The starting design was a 124-residue nanobody set against the ribosomal silencing factor RsfS from Actinomycetota. Its CDR2 lay mainly against target loops, while CDR3 reached across the strands to a helix. All structures and outcomes described here came from computation, and no affinity was measured.

Target sequence: MPASTKSRHLAQLAAEAALDKLATDVTLIDVSSRFPLADMFVIASAANHRQVKAVCEGIEKALSAEGVKPLNREGQSDSHWILLDYEEIVVHVQLAEDRDYYSIERLWKDCPIEVVNG

Starting design: QVQLQESGGGLVQPGGSLRLSCAASGFTLSDAHMSWVRQAPEKGLEWVSTIRARSGSTYYKDSVKGRFTVSRDNAKNTLYLQMNSLKPEDAAQYYCARLRRSRITLTDLGIDLRGQGTQVTVSS

A model of the two together, with the target as the first chain:
Amino acid sequence: MPASTKSRHLAQLAAEAALDKLATDVTLIDVSSRFPLADMFVIASAANHRQVKAVCEGIEKALSAEGVKPLNREGQSDSHWILLDYEEIVVHVQLAEDRDYYSIERLWKDCPIEVVNG
Amino acid sequence: QVQLQESGGGLVQPGGSLRLSCAASGFTLSDAHMSWVRQAPEKGLEWVSTIRARSGSTYYKDSVKGRFTVSRDNAKNTLYLQMNSLKPEDAAQYYCARLRRSRITLTDLGIDLRGQGTQVTVSS
């Protein structure tokens, strides 16, 4: 029940871009078996608000090079948690201090979860 | 003015067919995930089908798979639901819904716009 090859490719590109911007706890979740609106979630942590924005910008640049733009963004004004909706994948970039409070991974614990190491 | 308007409902016998339409105004359909949801009396909203924004990939609730087809005509900015082999349990008010990914509603559809709905009645 894995996500499509295209969806996994986009998720890996986003994860690599996040790691290039020194994000931590970069995690992929294959939600395709349970969720009709996306195949993959990409979750990344950043140490501060400036880095949250830099990680998001890096992801957007990498995906734009593949011709992919987000459908929607949420959370840019305060930069605690930015959501980028790319249709096949949804990217979450959160302050590291808030990562455990939100615990997105727990909502999807029955789905395949992969930690991406740089 | 951003709105959705459903039409095409009606009374049909079991085994019959209906085609629902959902006209969108004020936004481009293919820029948003769209779903059909339905509500029978004294029940909550039930997800029926989704068409993803740009890719147009389609997804269906198991009980309607093979009988219902979601599609859209981007030139007319209109979403459709073709319903075949209708059963009494399909009777409901049907809504088309625009969906938005939200940090608040992580696991649900995230409906940010829906129309007034169109009634489908299946009677023997």
């Amino acid at each position: 029940m894995p996500a499509s090859t295209k969806s996994r490719h986009l998720a890996q590109l986003a994860a690599e871009a996040a790691l290039d911007k020194l994000a931590t706890d970069v995690t992929l979740i294959d939600v395709s078996s349970r969720f009709p609106l996306a195949d993959m979630f990409v979750i990344a942590s950043a140490a501060n608000h400036r880095q949250v924005k830099a990680v998001c910008e890096g992801i957007e640049k990498a995906l734009s090079a593949e011709g992919v733009k987000p459908l929607n963004r949420e959370g840019q004004s305060d930069s605690h948690w930015i959501l980028l909706d790319y249709e096949e994948i949804v990217v979450h970039v959160q302050l590291a201090e808030d990562r455990d409070y939100y615990s997105i991974e727990r909502l999807w614990k029955d789905c395949p979860i992969e930690v991406v190491n740089g | 003015q951003v709105q959705l308007q459903e039409s095409g409902g009606g009374l049909v016998q079991p085994g019959g067919s209906l085609r629902l339409s959902c006209a969108a105004s004020g936004f481009t359909l293919s820029d948003a995930h769209m779903s059909w949801v339905r509500q029978a009396p004294e029940k909550g909203l039930e997800w029926v089908s989704t068409i993803r924004a740009r890719s147009g990939s389609t997804y269906y609730k198991d009980s309607v798979k093979g009988r219902f087809t979601v599609s859209r005509d981007n030139a007319k900015n209109t979403l459709y639901l073709q319903m075949n082999s209708l059963k009494p349990e399909d009777a409901a008010q049907y809504y088309c819904a625009r969906l938005r990914r939200s940090r608040i509603t992580l696991t649900d559809l995230g409906i940010d716009l829906r129309g007034q709905g169109t009634q489908v009645t299946v009677s023997s």

With each chain numbered sequentially, binder residues 52 to 55 gathered around target Leu71 and Glu87. Binder Arg101 lay on a largely hydrophobic patch, Arg103 met target Glu74 and Trp81, and binder Leu106 and Thr107 reached the helix.

The first variant combined D31G and R101K. Binder Asp31 had only grazed target Leu71, whereas Arg101 had rested on target Phe35, Leu37, Asp85 and Val90. The variant's predicted binding paralleled that of the start, which remained the working design. Gly31 still grazed Leu71. Lys101 formed a salt bridge with Asp85 and hydrogen bonds to the target backbone but left Phe35, so polar gains may have offset lost packing.

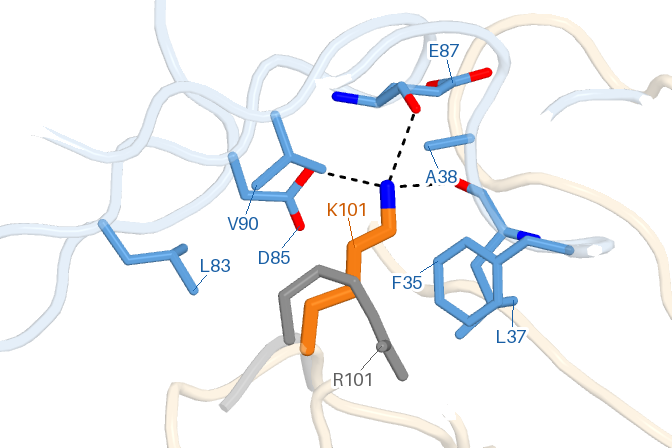
R101K is shown near target Phe35, Leu37, Asp85 and Val90, with the old side chain gray, the new one orange and target residues blue. Each close-up shows one of several predicted models, with close polar atoms joined by dashes; the text goes by what most predictions agree on, which may be fewer bonds.

R103Y replaced an arginine that formed a salt bridge with target Glu74, lay against Trp81 and Leu83, and hydrogen-bonded to the Trp81 backbone. For R103Y, predicted binding was lower, and arginine was kept. The variant could not be placed reliably, but a rigid, neutral ring may be a poor substitute for a flexible cation beside Glu74.

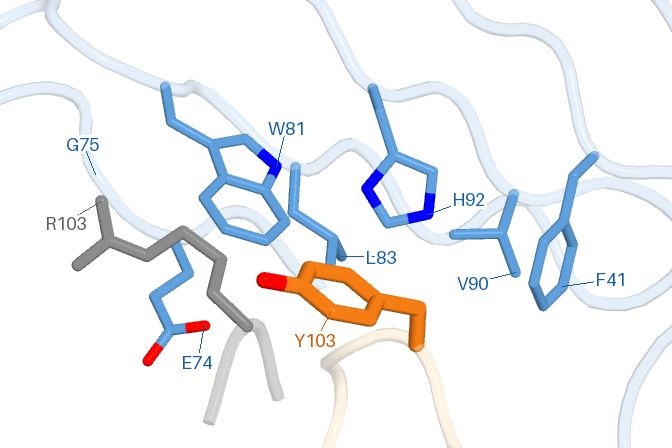
R103Y is overlaid on the working design's pose near target Glu74, Trp81 and Leu83.

R54G and L106M came together. Binder Arg54 had touched target Leu71 and hydrogen-bonded to Lys69 and Glu87, while binder Leu106 had contacted target Trp81 and Leu107. The pair was expected to weaken binding greatly and was dropped. No dependable pose emerged, and neither mutation could be blamed alone.

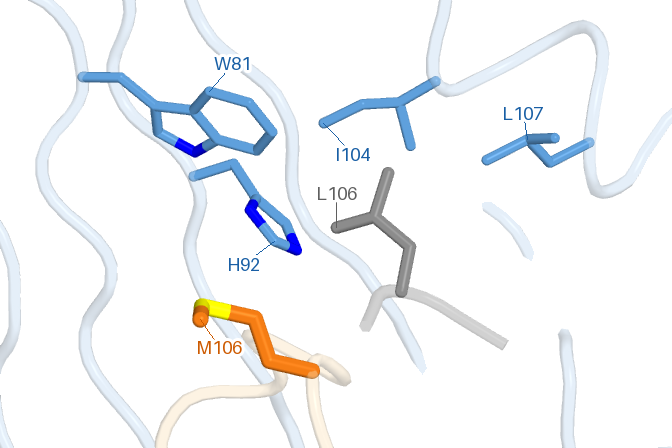
L106M is overlaid on the working design's pose near target Trp81, Ile104 and Leu107.

R101I changed the arginine lying across target Phe35, Leu37, Asp85 and Val90. This variant outperformed the working design in predicted binding and took its place. Ile101 kept the hydrophobic partners and gave up Asp85. Elsewhere, binder Thr50 gained contact with target Pro36, and binder Leu106 with target Ile104. A compact aliphatic side chain probably suited the patch because it covered nonpolar surface without burying a charge.

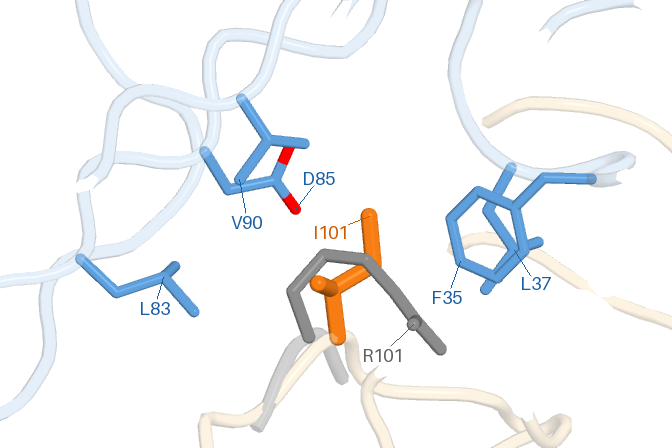
R101I is shown among target Phe35, Leu37, Asp85 and Val90.

The next variant carried S55G and R103N. Binder Ser55 had hydrogen-bonded to target Glu87 through both backbone and side chain, and Arg103 had spanned target Glu74, Trp81 and Leu83. For this pair, modelled binding was far lower, and neither mutation was kept. Gly55 made no stable contact, Asn103 only brushed target Leu83 and His92, and binder Arg54 lost its bond to Glu87. Loosening two polar anchors at once probably explained the drop, although their shares were unresolved.

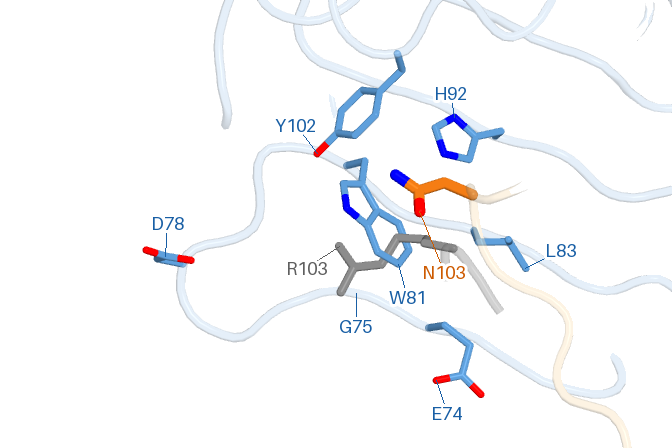
R103N is shown near target Glu74, Trp81, Leu83 and His92.

I101L exchanged the isoleucine on target Phe35, Leu37 and Val90 for its isomer. It was expected to leave binding about as it was, so isoleucine stayed. Leucine touched the same residues, suggesting that aliphatic character mattered more than the position of the branch.

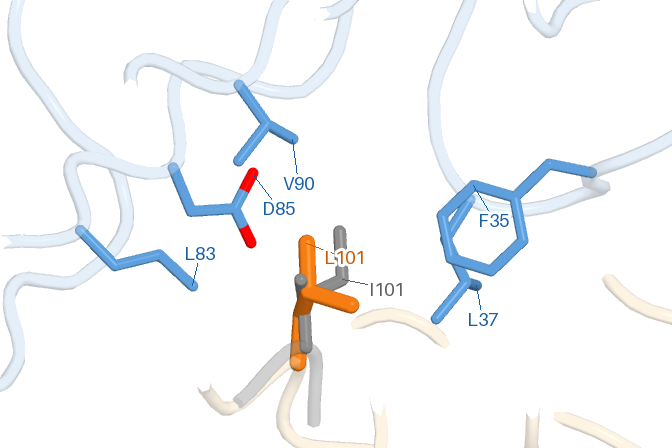
I101L is shown against target Phe35, Leu37 and Val90.

L106F enlarged a binder side chain that rested on target Trp81 and Ile104. The variant's computed binding roughly matched that of the working design, which kept leucine. Phe106 contacted target Phe41 instead, apparently trading one hydrophobic contact surface for a comparable one.

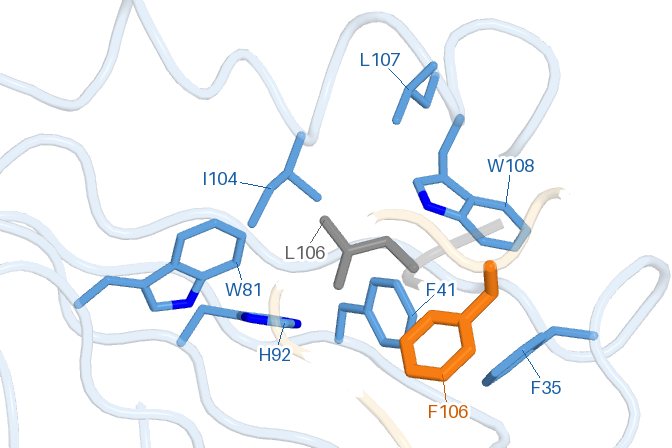
L106F is shown near target Phe41, Trp81 and Ile104.

A53P was paired with T105S. Binder Ala53 had touched target Leu71, while Thr105 had no consistent partner. For this variant, predicted binding was higher, and both mutations entered the working design. Pro53 lay against target Leu71 and Glu87, and Ser105 still lacked a partner. Target Asp85 gained a hydrogen bond from binder His33 and contact with Ile101, although His33 left target Glu87 and binder Thr50 left target Pro36. Proline may have stiffened CDR2 in a useful shape, but its effect was not separated from that of T105S.

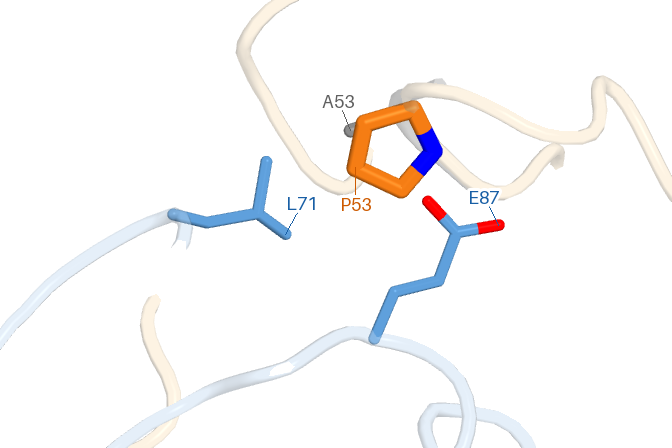
A53P is shown beside target Leu71 and Glu87.

S55Y replaced the serine hydrogen-bonded to target Glu87. It was expected to weaken binding and was not retained. Tyr55 kept the backbone bond and leaned on target Lys6, Glu87 and Glu88, but the side-chain bond disappeared and binder Arg54 came off target Leu71. The added surface apparently did not compensate for a small, well-placed hydroxyl.

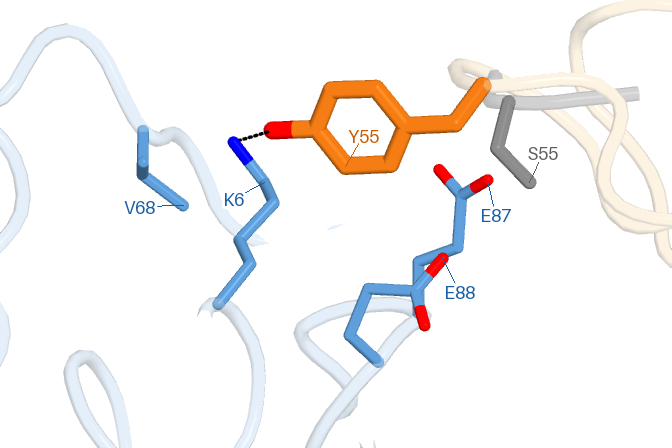
S55Y is shown near target Lys6, Glu87 and Glu88.

R100T and I101Y altered neighbors in CDR3. Binder Arg100 had hydrogen-bonded to target Asn72, and Ile101 had covered target Phe35, Leu37, Asp85 and Val90. The variant underperformed the working design in predicted binding and was set aside. Thr100 merely skimmed Leu37. Tyr101 reached target Phe41 and Leu83 and bonded to His92, but it left Leu37 and Asp85, and binder His33 lost its bond to Asp85. Either the bulky ring or the missing Asn72 bond could have been responsible.

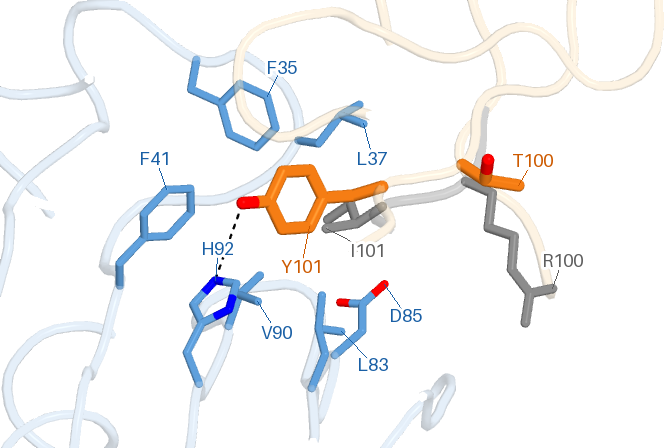
I101Y and R100T are shown near target Phe35, Leu37, Phe41 and His92.

T50Y and R100H changed a threonine resting on target Leu37 and the arginine bonded to target Asn72. For this pair, computed binding was lower, and the working design stood. Tyr50 added contact with target Pro36, and His100 bonded to target Glu74 instead of Asn72. Meanwhile, binder Arg52 lost contacts with target Leu37 and Ala38, and binder Arg103 lost its backbone bond to Glu74. Each new side chain may have competed with an established neighbor.

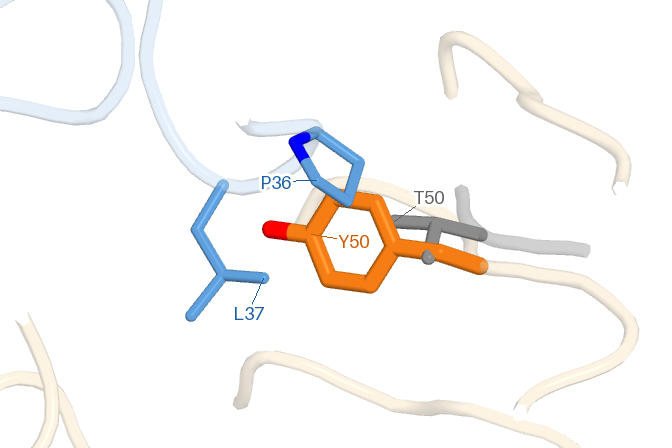
T50Y is shown beside target Pro36 and Leu37.

R103K replaced the arginine that by now formed salt bridges with target Glu74 and Asp78 while lying on Trp81 and Leu83. It was expected to leave binding essentially unchanged, and arginine remained. Lys103 lost the salt bridges and Leu83 but preserved the packing and hydrogen bonds at Glu74 and Trp81. Taken with the tyrosine and asparagine variants, this suggested that a long, positive hydrogen-bond donor mattered more than the salt bridges themselves.

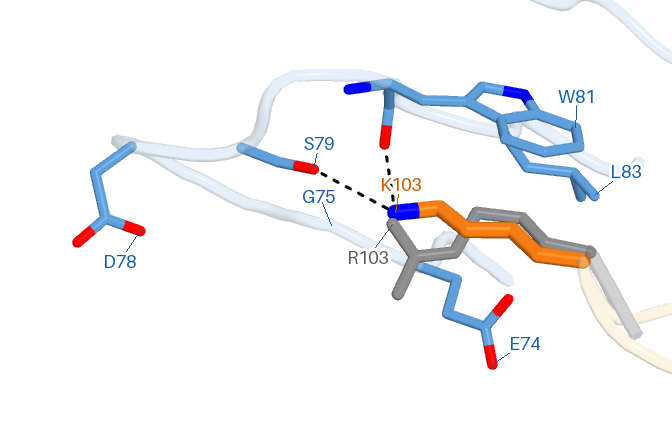
R103K is shown near target Glu74, Asp78 and Trp81.

G110P altered a CDR3 glycine with no lasting target contact. The variant's modelled binding paralleled that of the working design, which kept glycine. Pro110 reached target Phe35 and Leu37, and binder Ser102 bonded to target Glu74. However, binder Ile101 left target Asp85 and contacts along the helix shifted, so gains and losses probably cancelled.

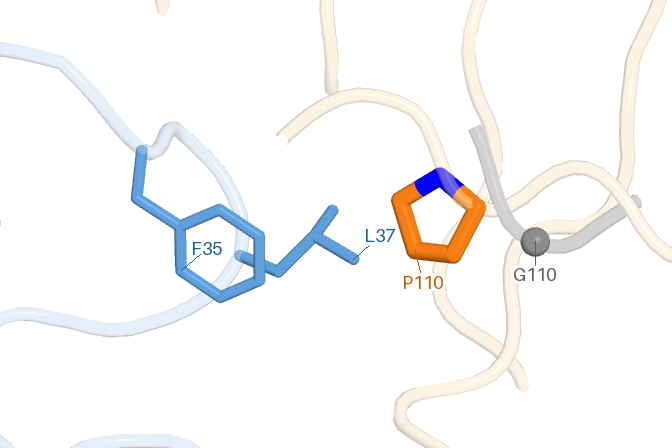
G110P is shown beside target Phe35 and Leu37.

D31S changed the CDR1 aspartate that grazed target Leu71. For D31S, predicted binding was steady, and the mutation was not carried forward. Ser31 was equally peripheral, consistent with the earlier tolerance of glycine there.

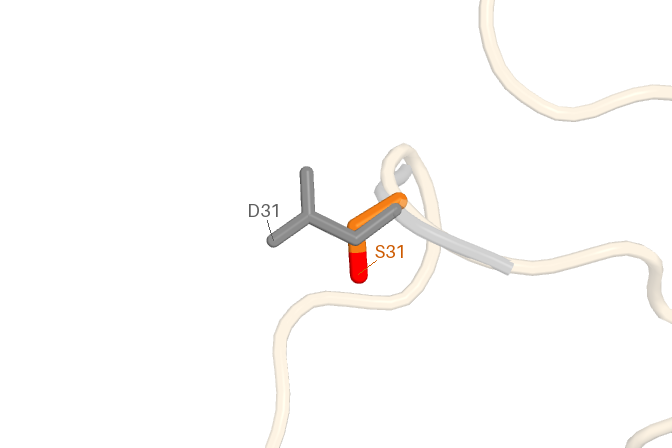
D31S is shown with no target residue close enough to draw.

R52H was combined with R54T. Binder Arg52 had formed a salt bridge with target Asp39 and bonded to the backbone of Pro36 and Ala38. Binder Arg54 had rested on target Leu71 and bonded to the backbone of Lys69 and Pro70. The pair was expected to weaken binding sharply and was discarded. No trustworthy pose was obtained, but the shorter side chains probably could not reach those loops. Neither mutation was tested alone.

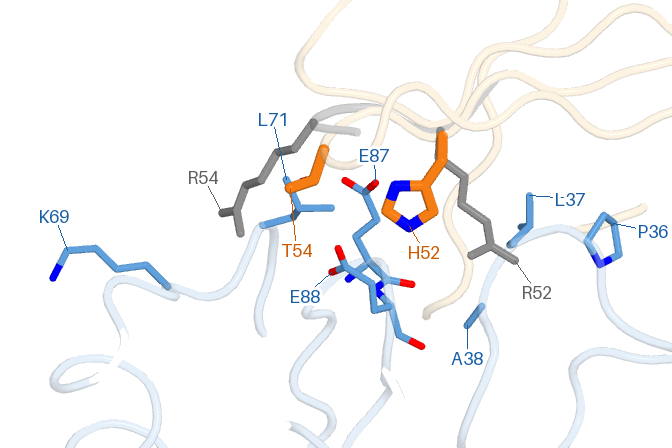
R52H and R54T are overlaid on the working design's pose near target Pro36, Ala38, Lys69 and Leu71.

The best design overall carried A53P, R101I and T105S. Its predicted binding was far better than that of the start, and its interface was modelled with moderate confidence.

Final design: QVQLQESGGGLVQPGGSLRLSCAASGFTLSDAHMSWVRQAPEKGLEWVSTIRPRSGSTYYKDSVKGRFTVSRDNAKNTLYLQMNSLKPEDAAQYYCARLRISRISLTDLGIDLRGQGTQVTVSS

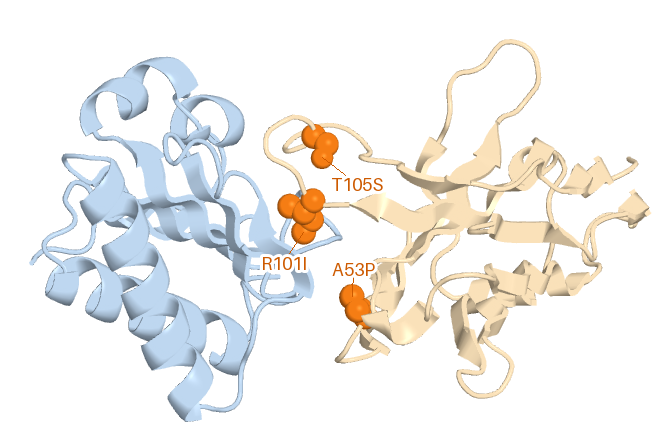
The final complex is shown with the target pale blue, the binder pale orange and the side chains that differ from the start as orange spheres.

Overall, the predictions favored a hydrophobic center held between polar anchors. Binder position 101 did best with isoleucine or leucine on target Phe35, Leu37 and Val90, and position 103 with arginine or lysine reaching target Glu74 and Trp81. In the binder's CDR2, they favored Arg52 and Arg54 against the target's loop backbones, Ser55 at target Glu87, and Pro53 on target Leu71, the last tested only alongside Ser105. Binder position 106 accepted leucine or phenylalanine, and positions 31 and 110 tolerated the changes tried. The predictions argued against tyrosine at binder positions 55 and 103 and, from paired mutations only, against tyrosine at 50 or 101 and against shortening the arginines at 52, 54 and 100. New contacts brought no predicted benefit when they displaced the hydrogen bonds already holding the loops to the target.